# Editing a minibinder against Elongin-A

The target is Elongin-A.

Target sequence: MMRRDQIRAHKRPTPTLVDLCVQKVIHNVRYLGNVGSFDQHMLEQILPHCTADQLMHVEKSTKGRDLSPVTDKLWKKFFEKQFGTNSTDEVIKRMKEKRVSFRWMQLFESLMGK

Starting binder: MKISKEELKEAAKYIYLITVEGGYMSDDEFIKFIKEFAKTAKNQEEAIKKAEKLFEEVEKALEKR

Predicted complex (target, then binder):
């Protein structure tokens, strides 16, 4: 816990109602399913807190909306965590060289699901 | 401090996400909750207390599932 000499004071500003609600949703991300009707800024605050399994569940539960504008960068991070920086860099290099675009979720799912 | 209509609408979106989409309550129950919440939550402190109570109930109910 105390890895730095910075001591964070317990005197935080009183949260607003919205601040409280955001934190409670983050604490409970494991219960999220269909998020298709919610604003991108909400999803950007919440979905980074998902595990890969939780995020996959959200992706598969969400109908009528492409979440990749929010989630593709999260899947890239999950891919890098699972398969390493070298593999991630090779995928990026290949996409640039071939002028193709793959979504990181599909790559992650394909390699994990085998 | 008073709660703006805009802040209340924003908070309602987050509440909806965890309650309705989380399986705790129906759309009809949410509408009833939000109407009463808007009528009785006069300031930030009261609104936060009401929301904390709701989230505590949601967390307990979902944990049991």
């Amino acid at each position: 816990m105390m890895r730095r000499d910075q001591i964070r004071a317990h005197k935080r500003p009183t949260p607003t109602l919205v601040d409280l609600c955001v934190q409670k949703v983050i604490h409970n991300v494991r219960y999220l399913g269909n998020v298709g009707s919610f604003d991108q800024h909400m999803l950007e605050q919440i979905l980074p807190h998902c595990t890969a399994d939780q995020l996959m569940h959200v992706e598969k539960s969400t109908k009528g909306r492409d979440l990749s504008p929010v989630t593709d960068k999260l899947w890239k991070k999950f891919f890098e965590k699972q398969f390493g920086t070298n593999s991630t860099d090779e995928v990026i290099k290949r996409m640039k060289e071939k002028r193709v675009s793959f979504r990181w979720m599909q790559l992650f799912e394909s390699l994990m699901g085998k | 401090m008073k709660i703006s209509k805009e802040e209340l609408k924003e908070a309602a979106k987050y509440i909806y996400l965890i309650t309705v989409e989380g399986g705790y309550m129906s759309d009809d129950e949410f509408i009833k909750f939000i109407k009463e919440f808007a009528k009785t939550a006069k300031n930030q402190e009261e609104a936060i207390k009401k929301a904390e109570k709701l989230f505590e109930e949601v967390e307990k109910a979902l944990e049991k599932r």

No experiment stands behind these structures or binding outcomes; all are predictions.

## Leucine 8 to methionine

The binder's Leu8, in helix 1, only grazes the target's Leu17. With methionine there, the mutant is predicted to match the starting design, which remains the incumbent. Met8 rests against target Leu17 more fully, but this extra contact apparently adds little.

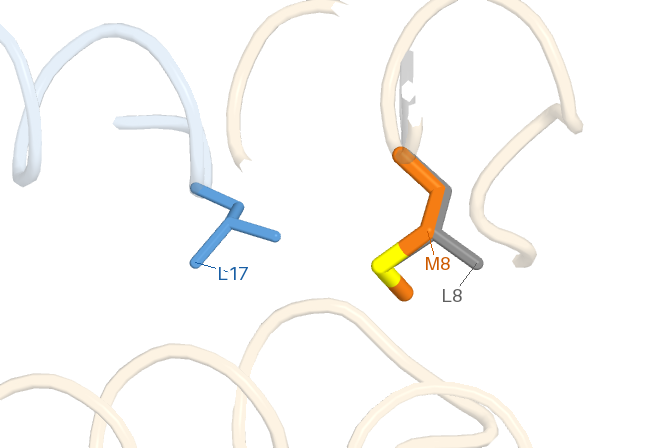
Leucine 8 to methionine beside target Leu17, with the old side chain gray, the new one orange and the target blue. Throughout, dashed lines are the polar contacts of just the one model drawn; the text goes by what most predictions agree on, which may be fewer bonds.

## Leucine 17 to methionine

The binder's own Leu17, also in helix 1, touches the target's Leu32, Val35 and Phe38. In the methionine mutant, predicted recognition of the target improves, and this becomes the incumbent.

Met17 gives up Val35, keeps Leu32 and Phe38, and adds target Val25, Met42 and Ile46. Binder Glu7 also gains a hydrogen bond to the backbone of target Val18. A longer, unbranched side chain probably threads further into this hydrophobic pocket.

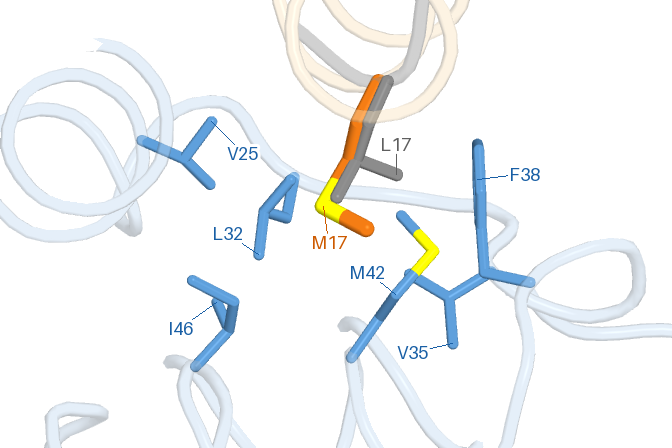
Leucine 17 to methionine among target Val25, Leu32, Val35, Phe38, Met42 and Ile46.

## Glutamate 7 to aspartate, isoleucine 18 to leucine, glutamate 21 to alanine, leucine 62 to phenylalanine

In helix 1, Glu7 hydrogen-bonds to the target backbone at Leu17 and Val18, Ile18 touches target Val25 and Asn28, and Glu21 lies against Phe38. In helix 3, Leu62 meets target Tyr31. The mutant gains predicted affinity, and all four edits carry forward.

Asp7 loses the hydrogen bonds, but Leu18 adds target Lys24 and Phe62 adds Asn28. Ala21 keeps Phe38 and forms a backbone-to-backbone hydrogen bond with target Gly33, while binder Glu59 gains a salt bridge to Lys24. A closer fit from Lys24 to Gly33 may outweigh the loss, though no edit can be credited alone.

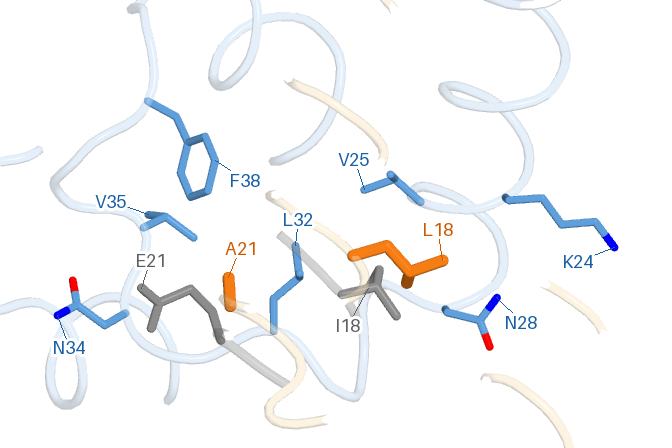
Glutamate 21 to alanine and isoleucine 18 to leucine, with target Lys24, Val25, Asn28, Leu32 and Phe38.

## Glutamate 63 to alanine

Glu63, at the end of the binder's helix 3, brushes target Tyr31. The edit is predicted to be binding-neutral, so the incumbent stays. Alanine's contact is just as faint, suggesting that the carboxylate contributes little.

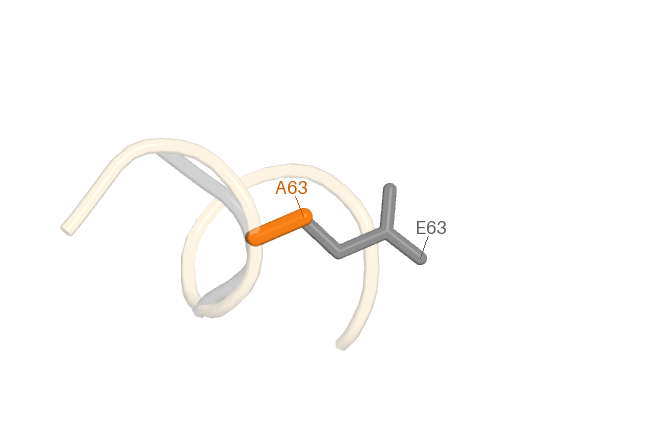
Glutamate 63 to alanine, with no target residue close enough to draw.

## Leucine 8 to methionine, glutamate 10 to aspartate, isoleucine 15 to valine, glutamine 44 to threonine

Leu8 skims target Leu17, Glu10 touches Val18 and hydrogen-bonds to His41, and Ile15 covers Cys21. Gln44, in the binder's helix 3, meets target Thr16 and hydrogen-bonds to the backbone of Leu17. If these edits go ahead, the incumbent is predicted to be the better binder by far, so they are dropped.

Met8 and Thr44 make no lasting contact, Asp10 loses His41, and Val15 hardly reaches Cys21. Binder Phe37 and Ala47 also let go of target Leu17. Shortening three interface side chains together probably loosens this end of the complex.

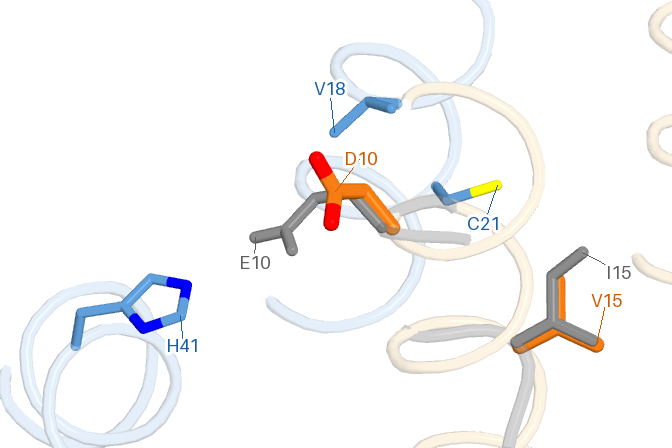
Glutamate 10 to aspartate and isoleucine 15 to valine near target Val18, Cys21 and His41.

## Alanine 11 to glycine, alanine 21 to leucine, glutamate 52 to glycine, phenylalanine 55 to isoleucine

Ala11 sits against target Leu17 and Val18, and Ala21 meets Gly33 and Phe38. In helix 3, Glu52 touches target Leu20, while Phe55 spans Leu20, Cys21 and Lys24. Predicted recognition is much poorer in this mutant, and the incumbent stands.

Both glycines make only glancing contacts, and Ile55 retains only Lys24. Leu21 gains target Leu32 but loses the Gly33 hydrogen bond. Lost packing is a likely cause, and glycine's flexibility may also destabilize both helices.

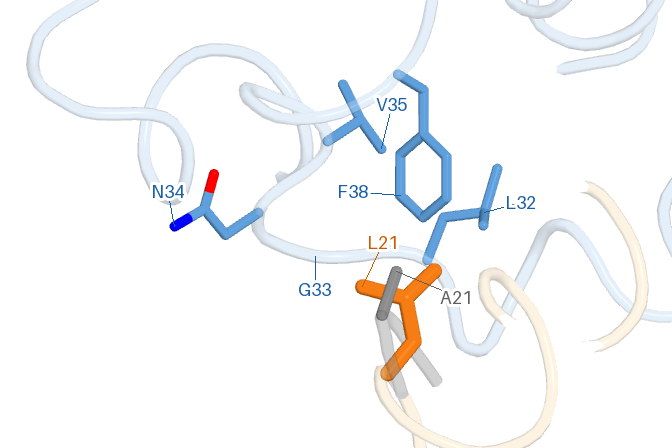
Alanine 21 to leucine beside target Leu32, Gly33, Asn34, Val35 and Phe38.

## Glutamate 57 to lysine

Glu57, in the binder's helix 3, has no persistent contact with the target. The mutant keeps its predicted affinity and is not adopted. Lysine finds no partner either, which probably explains why reversing the charge is harmless.

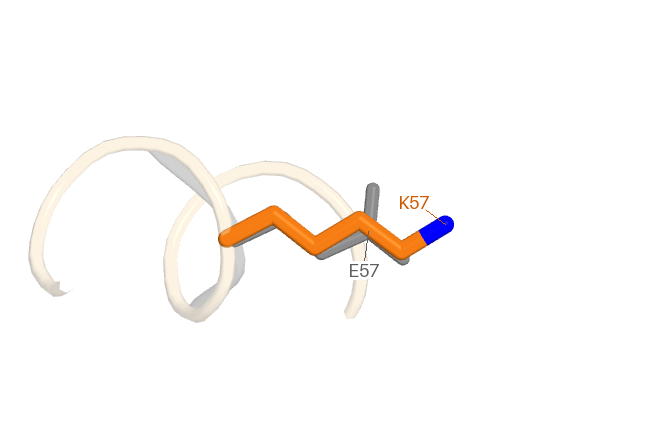
Glutamate 57 to lysine, with no target residue near enough to show.

## Methionine 17 to leucine

Binder Met17 contacts target Val25, Leu32, Phe38, Met42 and Ile46. Restoring leucine is a predicted loss for binding, so methionine stays. Leucine keeps the other pocket contacts but misses Ile46. Both directions of this swap now favor methionine, plausibly for its reach.

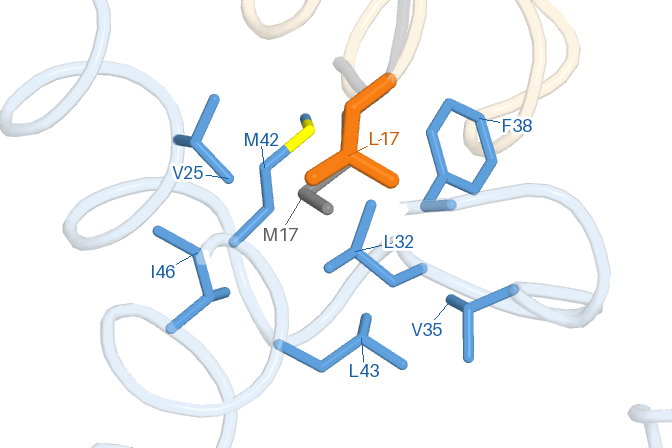
Methionine 17 to leucine, with target Val25, Leu32, Phe38, Met42 and Ile46.

## Isoleucine 48 to arginine

Ile48, in helix 3, lies against target Thr16 and Leu17. With arginine there, the mutant is expected to match the incumbent, which is retained.

Arg48 keeps both contacts, adds target Thr14 and Leu20, and hydrogen-bonds to the backbone of Pro15. Meanwhile, binder Ala11 loses target Val18. Arginine's aliphatic stem can probably stand in for isoleucine, but the added contacts bring no clear benefit.

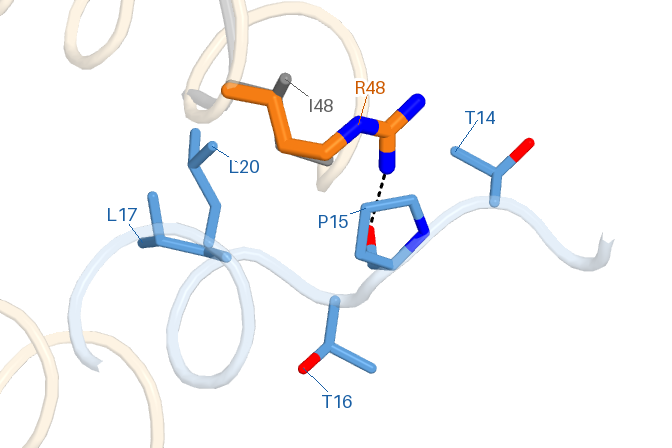
Isoleucine 48 to arginine beside target Thr14, Pro15, Thr16, Leu17 and Leu20.

## Alanine 47 to glycine

Ala47, in helix 3, rests on target Leu17. Modelled recognition in the glycine mutant is about equal to the incumbent's, and alanine stays. Gly47 scarcely reaches Leu17, while binder Asp7 picks up target Val18. The methyl group may be dispensable because other binder residues also surround target Leu17.

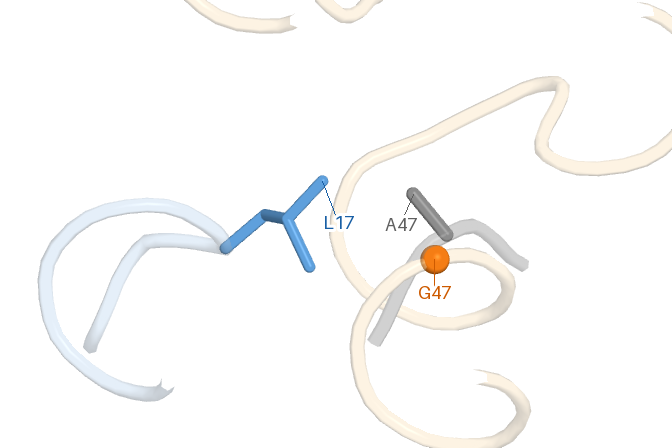
Alanine 47 to glycine next to target Leu17.

## Glutamate 10 to leucine, alanine 11 to leucine, tyrosine 14 to phenylalanine, glutamate 59 to proline

Glu10 meets target Val18 and His41, and Ala11 meets Leu17 and Val18. Tyr14, in helix 1, contacts target Cys21, Val22, Val25, Met42 and Ile46 and hydrogen-bonds to Gln45. Glu59, in helix 3, bonds with target Lys24 and Asn28. The mutant loses a great deal of predicted affinity and is set aside.

No reliable bound arrangement emerges, so contacts cannot explain the result. Chemically, Phe14 lacks the hydroxyl for Gln45, Leu11 may crowd the interface, and Pro59 could kink its helix while removing a salt bridge.

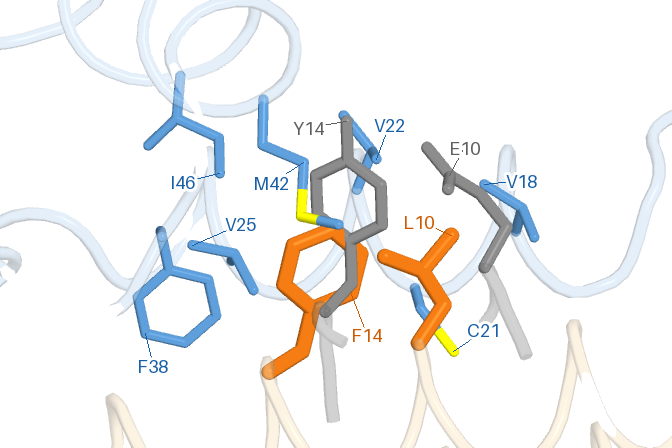
Tyrosine 14 to phenylalanine and glutamate 10 to leucine, with target Val18, Cys21, Val22, Val25, Met42 and Ile46.

## Tyrosine 16 to phenylalanine, glutamine 44 to glutamate, isoleucine 48 to tyrosine, alanine 51 to leucine

Tyr16, in helix 1, touches target Phe38. In helix 3, Gln44 and Ile48 both meet target Thr16 and Leu17, and Ala51 grazes Leu17 and Leu20. Together the edits are computed to be binding-neutral, and none is kept.

Phe16 retains Phe38, while Glu44 loses its contacts. Tyr48 hydrogen-bonds to the target backbone at Pro15 and Leu17, and Leu51 settles against Leu17 and Leu20. These gains may offset the losses, which include binder Ala47's and Glu52's contacts.

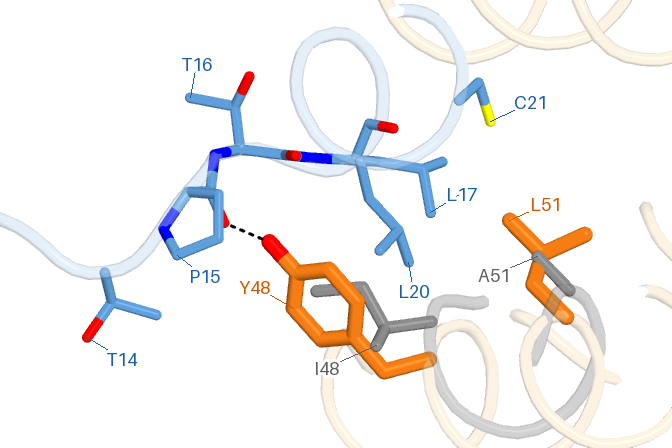
Isoleucine 48 to tyrosine and alanine 51 to leucine near target Pro15, Thr16, Leu17 and Leu20.

## Leucine 18 to tryptophan

Binder Leu18 nestles against target Lys24, Val25 and Asn28. If tryptophan replaces it, the incumbent is predicted to bind far better, so leucine remains. Trp18 loses Val25, and binder Phe62 loses Asn28. The rigid indole is probably too bulky to sit where leucine does, and may displace its neighbor.

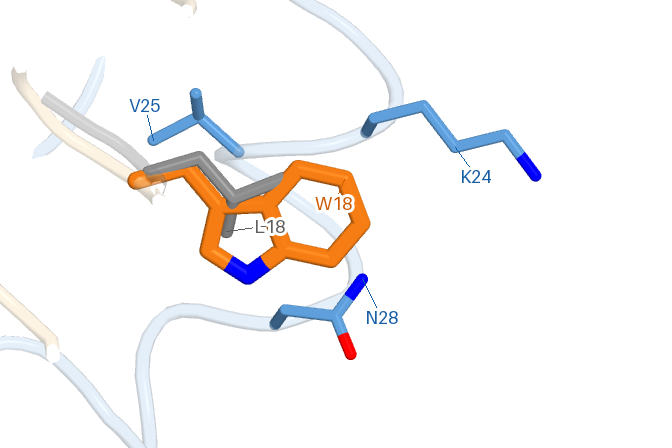
Leucine 18 to tryptophan against target Lys24, Val25 and Asn28.

## Isoleucine 3 to arginine, isoleucine 15 to valine, leucine 18 to phenylalanine, phenylalanine 62 to methionine

Ile3, in the binder's opening loop, touches target Leu17, and Ile15 covers Cys21. Leu18 meets target Lys24, Val25 and Asn28, while Phe62 meets Asn28 and Tyr31. Predicted recognition falls far below the incumbent's, and the edits are discarded.

Arg3 disengages, Val15 only skims Cys21, Phe18 keeps just Asn28, and Met62 keeps just Tyr31. Binder Gln44 and Ala47 also lose their contacts. The outcome fits a poor tolerance for aromatics at 18, but valine 15 appears in a second large loss too, and neither is isolated here.

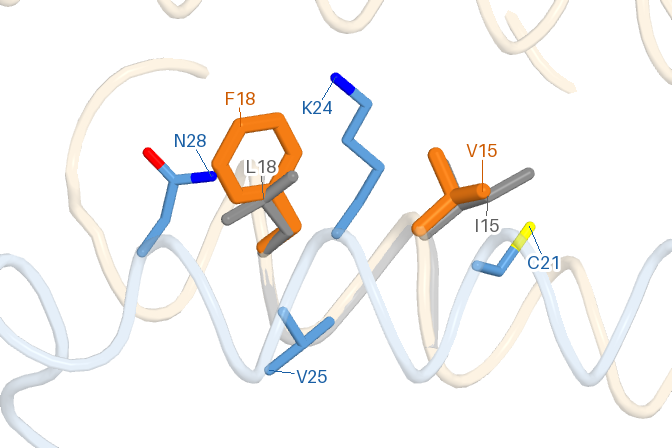
Leucine 18 to phenylalanine and isoleucine 15 to valine, with target Cys21, Lys24, Val25 and Asn28.

## Glutamate 10 to serine

Binder Glu10 touches target Val18 and hydrogen-bonds to His41. The serine mutant keeps its predicted affinity, leaving the incumbent in place. Ser10 holds Val18 but loses His41, so that hydrogen bond appears expendable. Its loss alone is therefore unlikely to explain the earlier results involving this position.

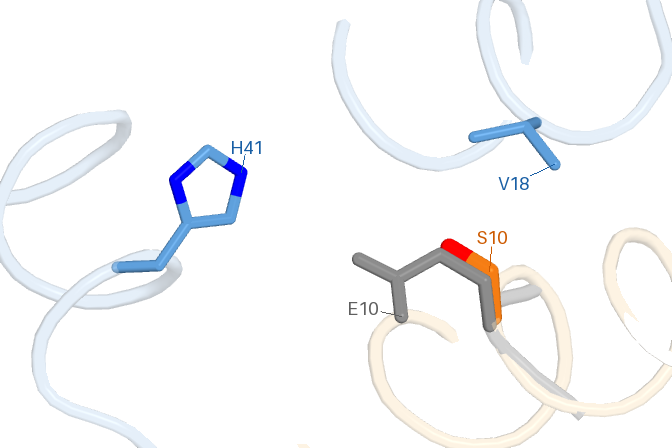
Glutamate 10 to serine beside target Val18 and His41.

## Glutamate 10 to tyrosine, tyrosine 14 to isoleucine, glutamate 52 to phenylalanine, glutamate 56 to aspartate

Glu10 meets target Val18 and His41, Tyr14 fills the patch between Cys21 and Ile46, and Glu52 touches Leu20. Glu56, in helix 3, has no regular partner. The combination is a large predicted loss for binding and is not kept.

The complex is too uncertain to assign contacts. Isoleucine lacks tyrosine's reach and hydroxyl, making position 14 a reasonable suspect, although the new aromatics at 10 and 52 could also interfere.

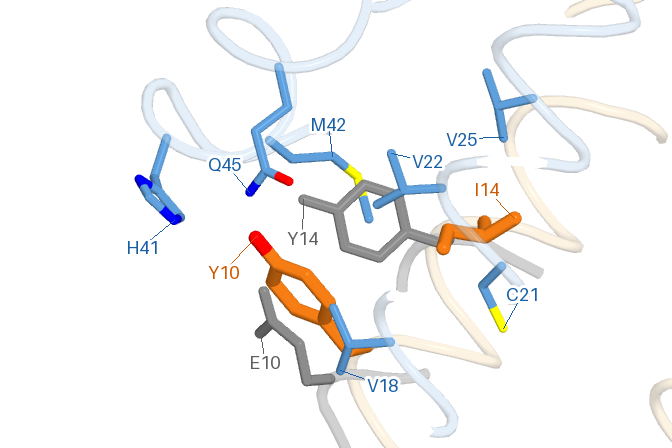
Tyrosine 14 to isoleucine and glutamate 10 to tyrosine near target Val18, Cys21, Val25, His41, Met42 and Gln45.

## What the predictions favor against Elongin-A

The best design carries leucine 17 to methionine, glutamate 7 to aspartate, isoleucine 18 to leucine, glutamate 21 to alanine and leucine 62 to phenylalanine. It is predicted to bind far better than the start, with a confidently modelled interface.

Final binder: MKISKEDLKEAAKYIYMLTVAGGYMSDDEFIKFIKEFAKTAKNQEEAIKKAEKLFEEVEKAFEKR

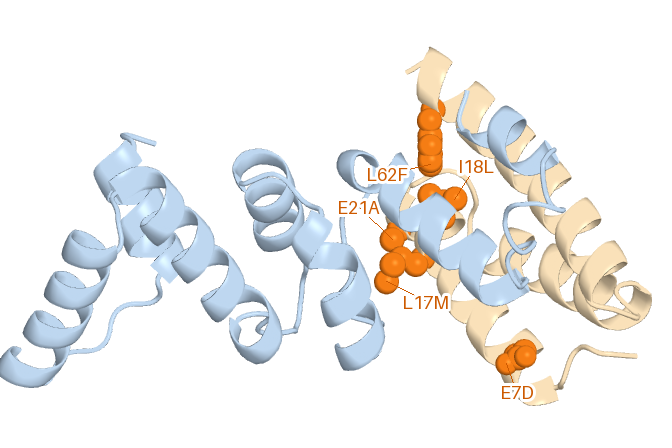
The final complex, with the target pale blue, the binder pale orange and the changed side chains as orange spheres.

The clearest preferences lie in binder helix 1. The predictions favor a long, flexible methionine at 17, reaching target Ile46, and a medium aliphatic residue at 18, against Val25. They also support keeping Tyr14 on the hydrophobic patch, Ile15 over Cys21 and alanines at 11 and 21, though these were only changed in groups.

In helix 3, similarly indirect evidence favors aromatics at 55 and 62, covering target Leu20 to Tyr31, and an acidic residue at 59 for Lys24. Binder positions 8, 10, 47, 48, 57 and 63 each tolerate the single edit tried, without gaining from it.

The predictions argue against tryptophan, and probably phenylalanine, at 18. They also discourage shortening several contact residues at once, or combining such losses with glycine or proline inside the helices.